# Side-chain replacements in an antibody Fv against a SnoaL-like protein

The target is a SnoaL-like domain-containing protein from Alphaproteobacteria.

Target sequence: MSTATHDSAQVVRAFLAAMEARDLDAARAHLAEGFVMTFPGGVRMHTPEELVAWSRPRYRWVAKTHDGLDSTGATVWCFGTLRGEWPDGTPFAGIRFADRFEVRDGRIHRQDVWNDMGEHRARDAGA

Starting Fv, with heavy (H:) and light (L:) chains each numbered sequentially: VH: EVQLVESGGGLVQPKGSLKLSCAASGFTFSRKLMNWVRQAPGKGLEWVARIDIKDFNYATYYADSVKDRFTISRDDSQSMLYLQMNNLKTEDTAMYYCVRFGVPVIGDDVTTDPTYWGQGTLVTVSA VL: DIQMTQSTSSLSASLGDRVTISCRASQDIDESVNWYQQKPDGTVKVLIYYADNLASGVPSRFSGSGSGTDYSLTISNLEQEDIATYFCQQRITVSVTFGGGTKLEIK

In silico complex, binder last:
């Protein structure tokens, strides 16, 4: 019973914008009860606050550059690269990512994240 | 009620310095990104600088036009935003606004915090 | 930085008219566009978030649309209080940027 229907891509864009703005209350409002995000290495988290805490020791900052978004029904894929600075201030760029979101009834139920960060870090460590 | 109150503007000679302040109230200042935006007389709006929250190491970003001359900072315990302006030029003459950009929660109506602007403080750089 | 271009710097229209203000981004900004109204006294308020979401308290005669690089703000049934300058803003990058503004006057 809604007088307006937003497609799944709009919901995902709004969630990502809220996270970028650090408005965690607005971000959480786009998430369904029981939401789970799964990050590289199988790390599971349920809230924007957990993600911020998980991210804190890993980056000085990190941002996405999108080069594609595809929506099919309830599924939204976002593609692009990551850039930012490591905790010591060293810049990084070009780490590829793919995020899959599942959206039902205007709320995000799942987010799955894949990226090349492990491969980039292995090369930087002198392998 | 959200309030943003700028102060510290005034007349200054080229190559001079000035420090602007913005007192924030009515929201949890420490959890929000903060920005400075300026408008030269008769001209459009120009974003100047942004400062992130503590969880992102207070990361700062500047417009090219002010980079290396301006420093944005914040004091979360006093809910204050600052802009230190050095080596001022006549083209820095503008009304300077303290801004908290909001984000919507997508749904039937927009229900998140709106964007808030201060009243502005005038900086005039004149020989 | 992403450039935002408002090709029309000023418009004159009659009360009751429908007015459309255009904004073009130098690259795809994925609907991360806000629209702002600056009244003659200098006060600024947001009208539209994220291309087409009307901000709280903004009359329904305002609407936004667009995708990719091309966006617009439409004001239907123009009223006297709509005399203002209108700015688009991209929010997809950290270095948010504004369009040059479109000044709207009632003739």
């Amino acid at each position: 019973m809604s007088t307006a229907t937003h497609d799944s891509a709009q919901v995902v864009r709004a969630f990502l914008a809220a996270m970028e703005a650090r408005d965690l209350d607005a971000a959480r409002a786009h998430l369904a009860e029981g939401f789970v995000m799964t990050f590289p290495g199988g790390v599971r988290m349920h809230t924007p606050e957990e993600l911020v805490a998980w991210s804190r020791p890993r980056y000085r900052w990190v941002a996405k550059t999108h080069d594609g978004l595809d929506s099919t029904g309830a599924t939204v894929w976002c593609f692009g690269t990551l850039r930012g600075e490591w905790p010591d201030g060293t810049p990084f760029a070009g780490i590829r990512f793919a995020d899959r979101f599942e959206v039902r009834d205007g709320r995000i139920h799942r987010q799955d994240v894949w990226n090349d960060m492990g491969e980039h870090r292995a090369r930087d460590a002198g392998a | 009620e959200v309030q943003l109150v700028e102060s510290g503007g005034g007349l200054v000679q080229p190559k001079g310095s000035l420090k602007l302040s913005c007192a924030a109230s009515g929201f949890t200042f420490s959890r929000k990104l903060m920005n400075w935006v300026r408008q030269a007389p008769g001209k459009g709006l120009e974003w100047v600088a942004r400062i992130d929250i503590k969880d992102f190491n207070y990361a700062t970003y500047y417009a090219d036009s002010v980079k290396d001359r301006f420093t944005i900072s914040r004091d979360d315990s006093q809910s204050m935003l600052y802009l230190q302006m050095n080596n001022l030029k006549t083209e820095d003459t503008a009304m300077y606004y303290c801004v908290r950009f909001g984000v919507p929660v997508i749904g039937d109506d927009v229900t998140t915090d709106p964007t808030y602007w201060g009243q502005g403080t005038l900086v005039t750089v004149s020989a | 930085d992403i450039q935002m271009t408002q090709s029309t710097s000023s418009l004159s229209a009659s009360l009751g008219d429908r007015v459309t203000i255009s904004c073009r981004a130098s690259q795809d900004i994925d609907e991360s566009v806000n629209w702002y109204q600056q009244k003659p006294d200098g006060t600024v308020k947001v009208l539209i978030y994220y291309a087409d979401n009307l901000a709280s308290g903004v009359p329904s005669r305002f609407s936004g649309s667009g995708s990719g690089t091309d966006y617009s703000l439409t004001i239907s049934n123009l009223e006297q209080e709509d005399i203002a300058t209108y700015f688009c803003q991209q929010r997809i990058t950290v270095s948010v940027t504004f369009g040059g503004g479109t000044k709207l006057e009632i003739k």

All structures and binding effects here come from computer modelling, and none is measured.

## 1. L: glutamate 31 to proline

Changing L: glutamate 31 to proline, in CDR-L1, is predicted to be harmful. The glutamate forms a salt bridge with the target's Arg13, whereas proline only rests against it. The lost charge pairing probably outweighs a hydrogen bond gained between H:Asp55 and the backbone of target Arg56. The starting design remains the parent.

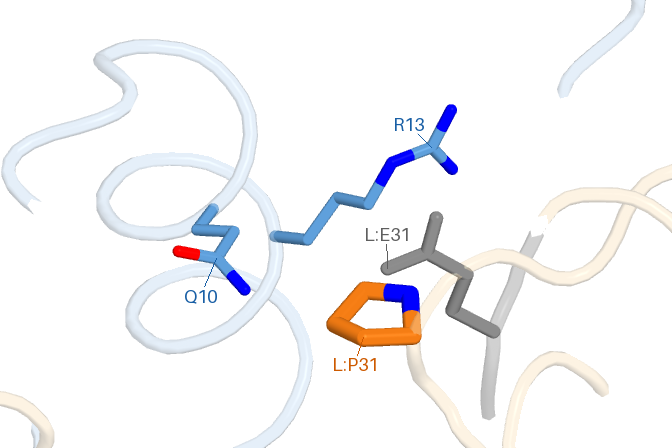
L: glutamate 31 to proline near target Gln10 and Arg13, with the old side chain gray, the new one orange and target residues blue. The close-ups each come from a single predicted structure, whose polar contacts are dashed; the text counts only contacts that most of the models share.

## 2. H: arginine 50 to glycine

With H: arginine 50 to glycine in CDR-H2, computed binding goes up. The arginine pairs with target Glu20 but also sits near the positive Arg22. Glycine makes no lasting contact, so relief from repulsion or crowding may be the benefit.

The pose also shifts. H:Arg31 gains a salt bridge to target Asp25, H:Ile53 moves from Arg22 to Leu24, and H:Leu33 and H:Asp55 lose contact with Ala21 and Val52, respectively. This mutant becomes the parent.

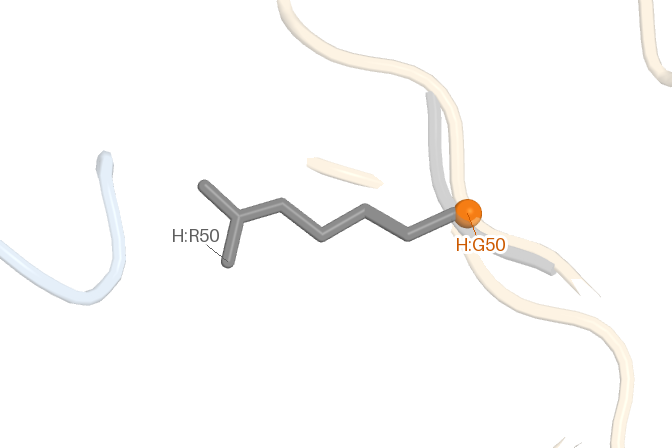
H: arginine 50 to glycine, with the old binder laid onto the new pose.

## 3. H: glycine 107 to serine

Predicted binding is unchanged by H: glycine 107 to serine. This CDR-H3 glycine has no consistent partner, and serine only grazes target His6, apparently too little to matter. The parent keeps its glycine.

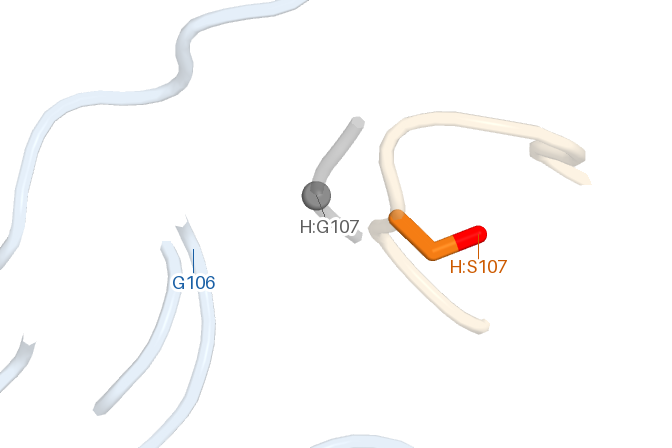
H: glycine 107 to serine, beside target Gly106.

## 4. H: proline 104 to glutamine

The mutant with H: proline 104 to glutamine ranks far worse. In CDR-H3, proline brushes target His30, and glutamine brushes Ala14 and His30, which explains little. Elsewhere, H:Arg31 loses its packing against target Asp25, H:Ile53 and H:Asp55 lose Leu24, and H:Asp113 approaches the like-charged Asp23. The damage may therefore be indirect, and proline stays.

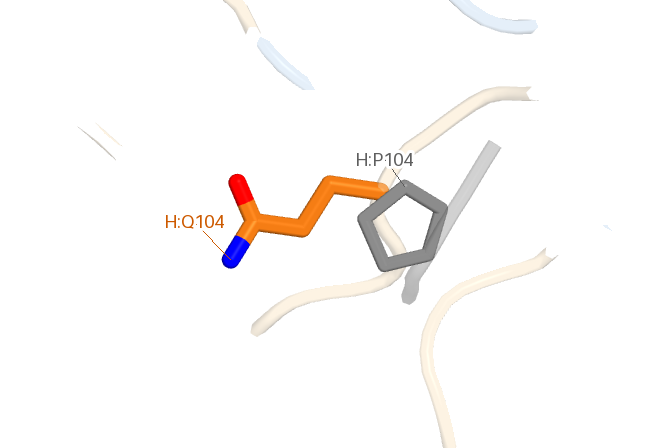
The site of H: proline 104 to glutamine.

## 5. H: arginine 31 to alanine and L: valine 94 to histidine

Together, H: arginine 31 to alanine and L: valine 94 to histidine are predicted to diminish binding sharply. In the parent, the CDR-H1 arginine bridges to target Asp25 and Glu49, despite nearby Arg28, while the CDR-L3 valine lies against Arg22. The mutant cannot be placed reliably on the target. Losing the salt bridges is a plausible cause, but this pair cannot separate the replacements. Neither is kept.

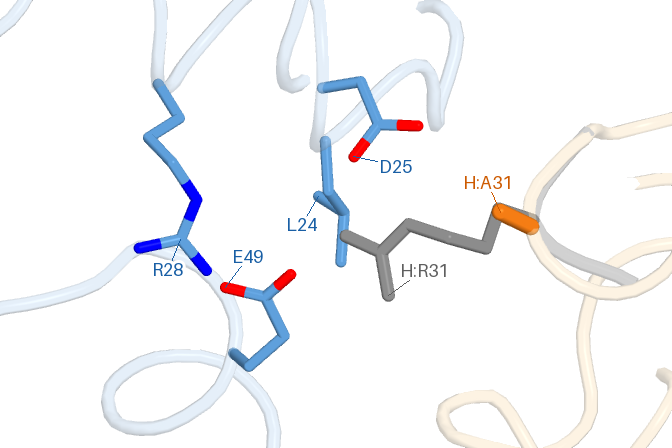
H: arginine 31 to alanine, laid onto the parent's pose near target Leu24, Asp25, Arg28 and Glu49.

## 6. H: asparagine 57 to arginine, H: glycine 107 to valine and L: isoleucine 92 to tyrosine

Combining H: asparagine 57 to arginine, H: glycine 107 to valine and L: isoleucine 92 to tyrosine improves predicted binding. H:Val107 reaches target His30 and Arg107, where glycine offers no side chain. In CDR-L3, L:Tyr92 trades isoleucine's faint contact with Glu20 for a hydrogen bond to the His66 backbone. In CDR-H2, H:Arg57 leans on target Arg56 as asparagine does, although it brings like charges together.

H:Lys32 also gains packing against target Asp23. No single replacement can take the credit, and all three enter the parent.

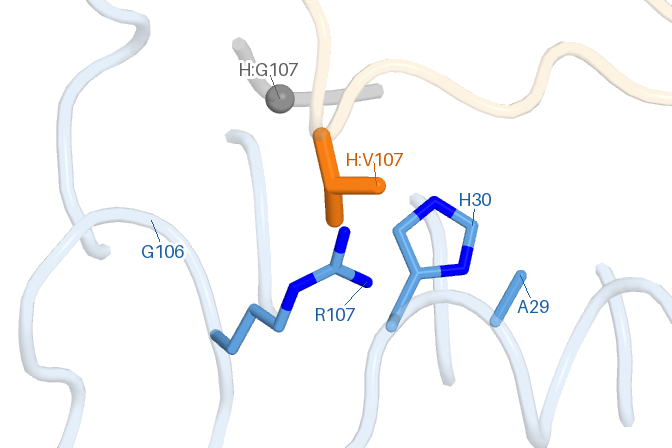
H: glycine 107 to valine, with target Ala29, His30, Gly106 and Arg107.

## 7. H: arginine 31 to leucine and H: leucine 33 to phenylalanine

Computed binding goes down steeply with H: arginine 31 to leucine plus H: leucine 33 to phenylalanine, both in CDR-H1. No dependable pose emerges. Leucine cannot reproduce the salt bridges to target Asp25 and Glu49, and phenylalanine might crowd Arg22, which H:Leu33 touches. Either could contribute, and both are dropped.

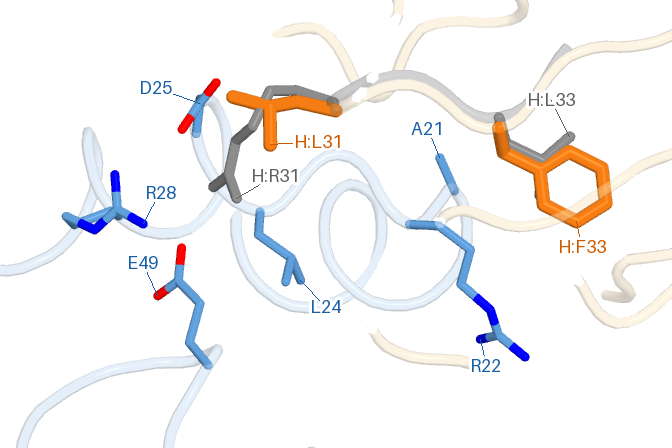
H: arginine 31 to leucine and H: leucine 33 to phenylalanine, laid onto the parent's pose near target Ala21, Arg22, Leu24, Asp25, Arg28 and Glu49.

## 8. H: arginine 31 to methionine

On its own, H: arginine 31 to methionine is predicted to be very harmful. Again the binding pose becomes uncertain. Methionine keeps much of arginine's length and flexibility but lacks its charged tip, suggesting that target Asp25 and Glu49 need a positive partner. That reading also fits the alanine and leucine mutants. Arginine stays.

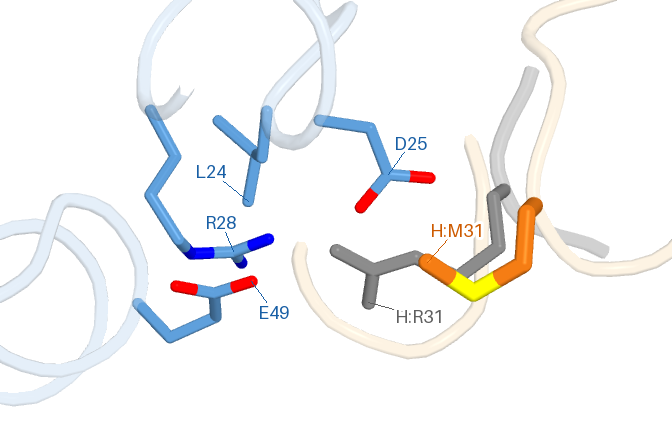
H: arginine 31 to methionine, laid onto the parent's pose beside target Leu24, Asp25, Arg28 and Glu49.

## 9. H: leucine 33 to asparagine and H: aspartate 55 to isoleucine

The pair H: leucine 33 to asparagine and H: aspartate 55 to isoleucine is predicted to boost binding. Where leucine simply touches target Arg22, the asparagine amide hydrogen-bonds to the backbone of Ala21 and Arg22. In CDR-H2, isoleucine preserves the backbone hydrogen bond to Arg56 and adds packing against Leu24, Glu49 and Val52. A nonpolar group plausibly suits that partly hydrophobic, partly acidic patch better than a carboxylate. Both replacements carry forward.

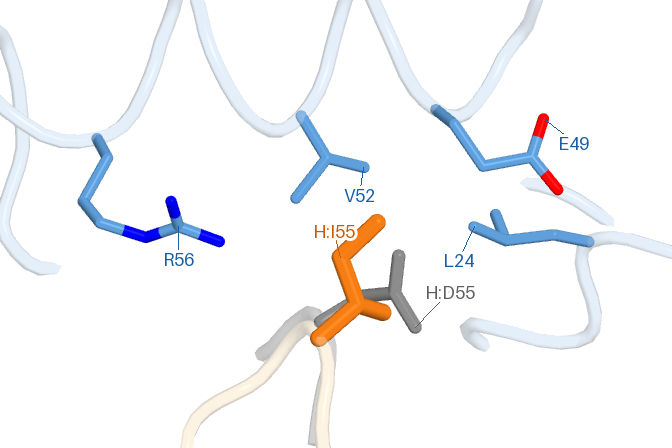
H: aspartate 55 to isoleucine, among target Leu24, Glu49, Val52 and Arg56.

## 10. H: proline 104 to arginine

H: proline 104 to arginine is predicted to be harmless, though it brings no gain. Both side chains only skim target Ala14 and His30. Proline is thus not essential here, and these contacts do not explain why glutamine fares so badly in an earlier parent. The replacement is not kept.

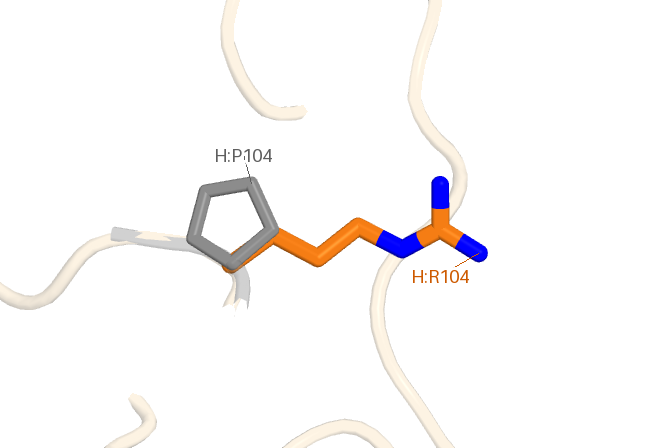
The site of H: proline 104 to arginine.

## 11. H: isoleucine 55 to aspartate

Predicted binding is greatly reduced by the reversion H: isoleucine 55 to aspartate. The mutant has no trustworthy pose, probably because a negative charge near target Glu49 replaces the nonpolar contact with Leu24 and Val52. Earlier parents tolerate aspartate alongside H:Leu33, so its cost seems to depend on context. H:Asn33 without the isoleucine does not deliver the gain of mutant 9, and isoleucine stays.

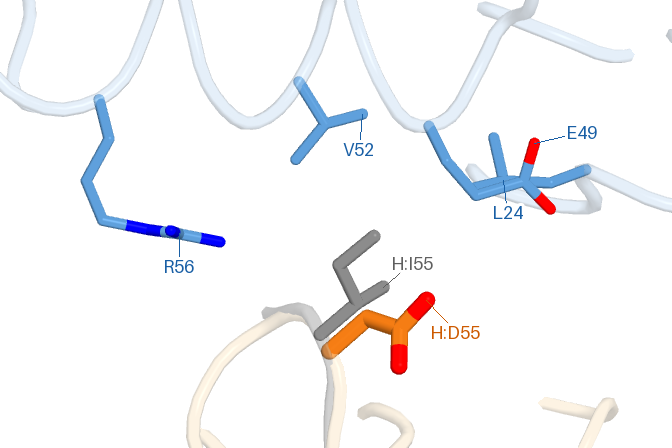
H: isoleucine 55 to aspartate, laid onto the parent's pose with target Leu24, Glu49, Val52 and Arg56.

## 12. L: tyrosine 50 to glutamate

With L: tyrosine 50 to glutamate, the design ranks much worse. This CDR-L2 tyrosine has no regular target contact in the parent. Glutamate touches target Thr5 and hydrogen-bonds to His6, but in a different pose, so these are not simply additions to the existing interface. The tyrosine may support the parent's arrangement indirectly, and it is retained.

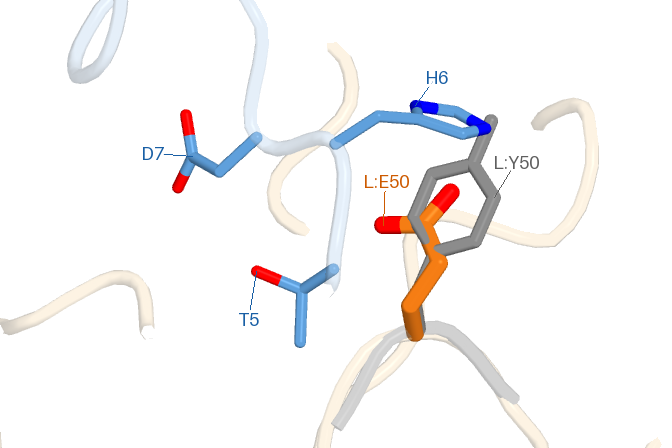
L: tyrosine 50 to glutamate near target Thr5, His6 and Asp7, with the old binder laid onto the new pose.

## 13. H: isoleucine 106 to leucine

Computed binding holds level after H: isoleucine 106 to leucine in CDR-H3. Both isomers nestle against target His6, Gln10 and Ala14 and keep a backbone hydrogen bond to His30. The branch point appears unimportant, and the parent stands.

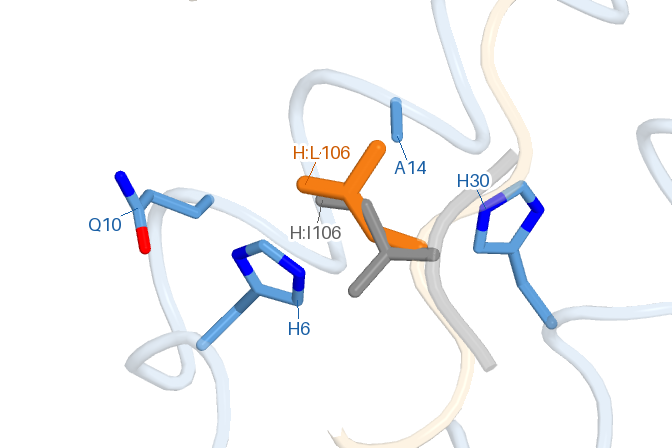
H: isoleucine 106 to leucine, with target His6, Gln10, Ala14 and His30.

## 14. L: tyrosine 92 to leucine

L: tyrosine 92 to leucine leaves predicted binding about the same. In the current parent, tyrosine hydrogen-bonds to target Thr65 and Arg83 and lies along Arg83. Leucine only grazes Glu20, and H:Ile106 loses contact with His6. The tyrosine's bonds evidently add little overall, perhaps because water satisfies these polar groups equally well. The parent is retained.

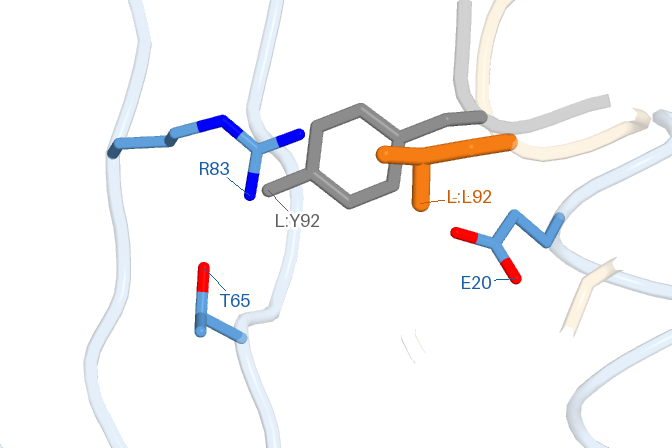
L: tyrosine 92 to leucine, near target Glu20, Thr65 and Arg83.

## The resulting design

Mutant 9 is the overall best and ranks far better than the start, with a confidently predicted interface. It carries H:Asn33, H:Gly50, H:Ile55, H:Arg57, H:Val107 and L:Tyr92.

Final sequence: VH: EVQLVESGGGLVQPKGSLKLSCAASGFTFSRKNMNWVRQAPGKGLEWVAGIDIKIFRYATYYADSVKDRFTISRDDSQSMLYLQMNNLKTEDTAMYYCVRFGVPVIVDDVTTDPTYWGQGTLVTVSA VL: DIQMTQSTSSLSASLGDRVTISCRASQDIDESVNWYQQKPDGTVKVLIYYADNLASGVPSRFSGSGSGTDYSLTISNLEQEDIATYFCQQRYTVSVTFGGGTKLEIK

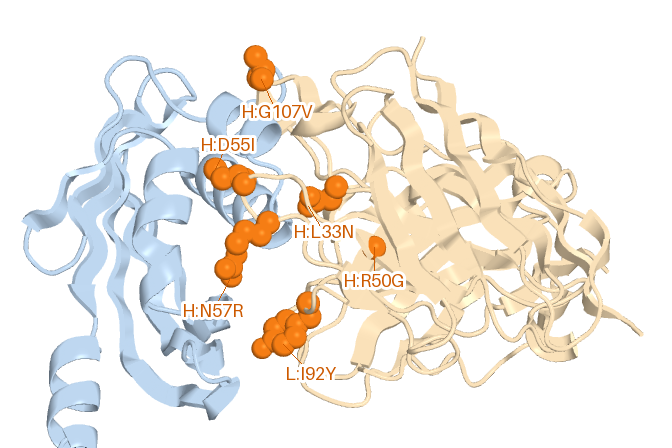
The final complex, with the target pale blue, the binder pale orange and side chains differing from the start as orange spheres.

## What this target wants

The predictions favor arginine at H:31, facing target Asp25 and Glu49, and a nonpolar side chain at H:55, against Leu24 and Val52. Around them, H:Lys32 and H:Asp52 pair with target Asp23 and Arg22, H:Phe56 covers Arg22, Leu24 and Val52, and H:Asn33 bonds to the backbone. These supporting contacts are not shown to be individually necessary.

In CDR-H3, the modelled interface uses aliphatic side chains: H:Val103 against target Ala18, H:Val105 against Ala26 and His30, and isoleucine or leucine at H:106 against Gln10 and Ala14. Glycine is preferred over arginine at H:50, while L:92 accepts tyrosine or leucine.

The predictions argue against an uncharged H:31, aspartate at H:55 alongside H:Asn33, glutamine at H:104, glutamate at L:50 and, in the starting pose, proline at L:31.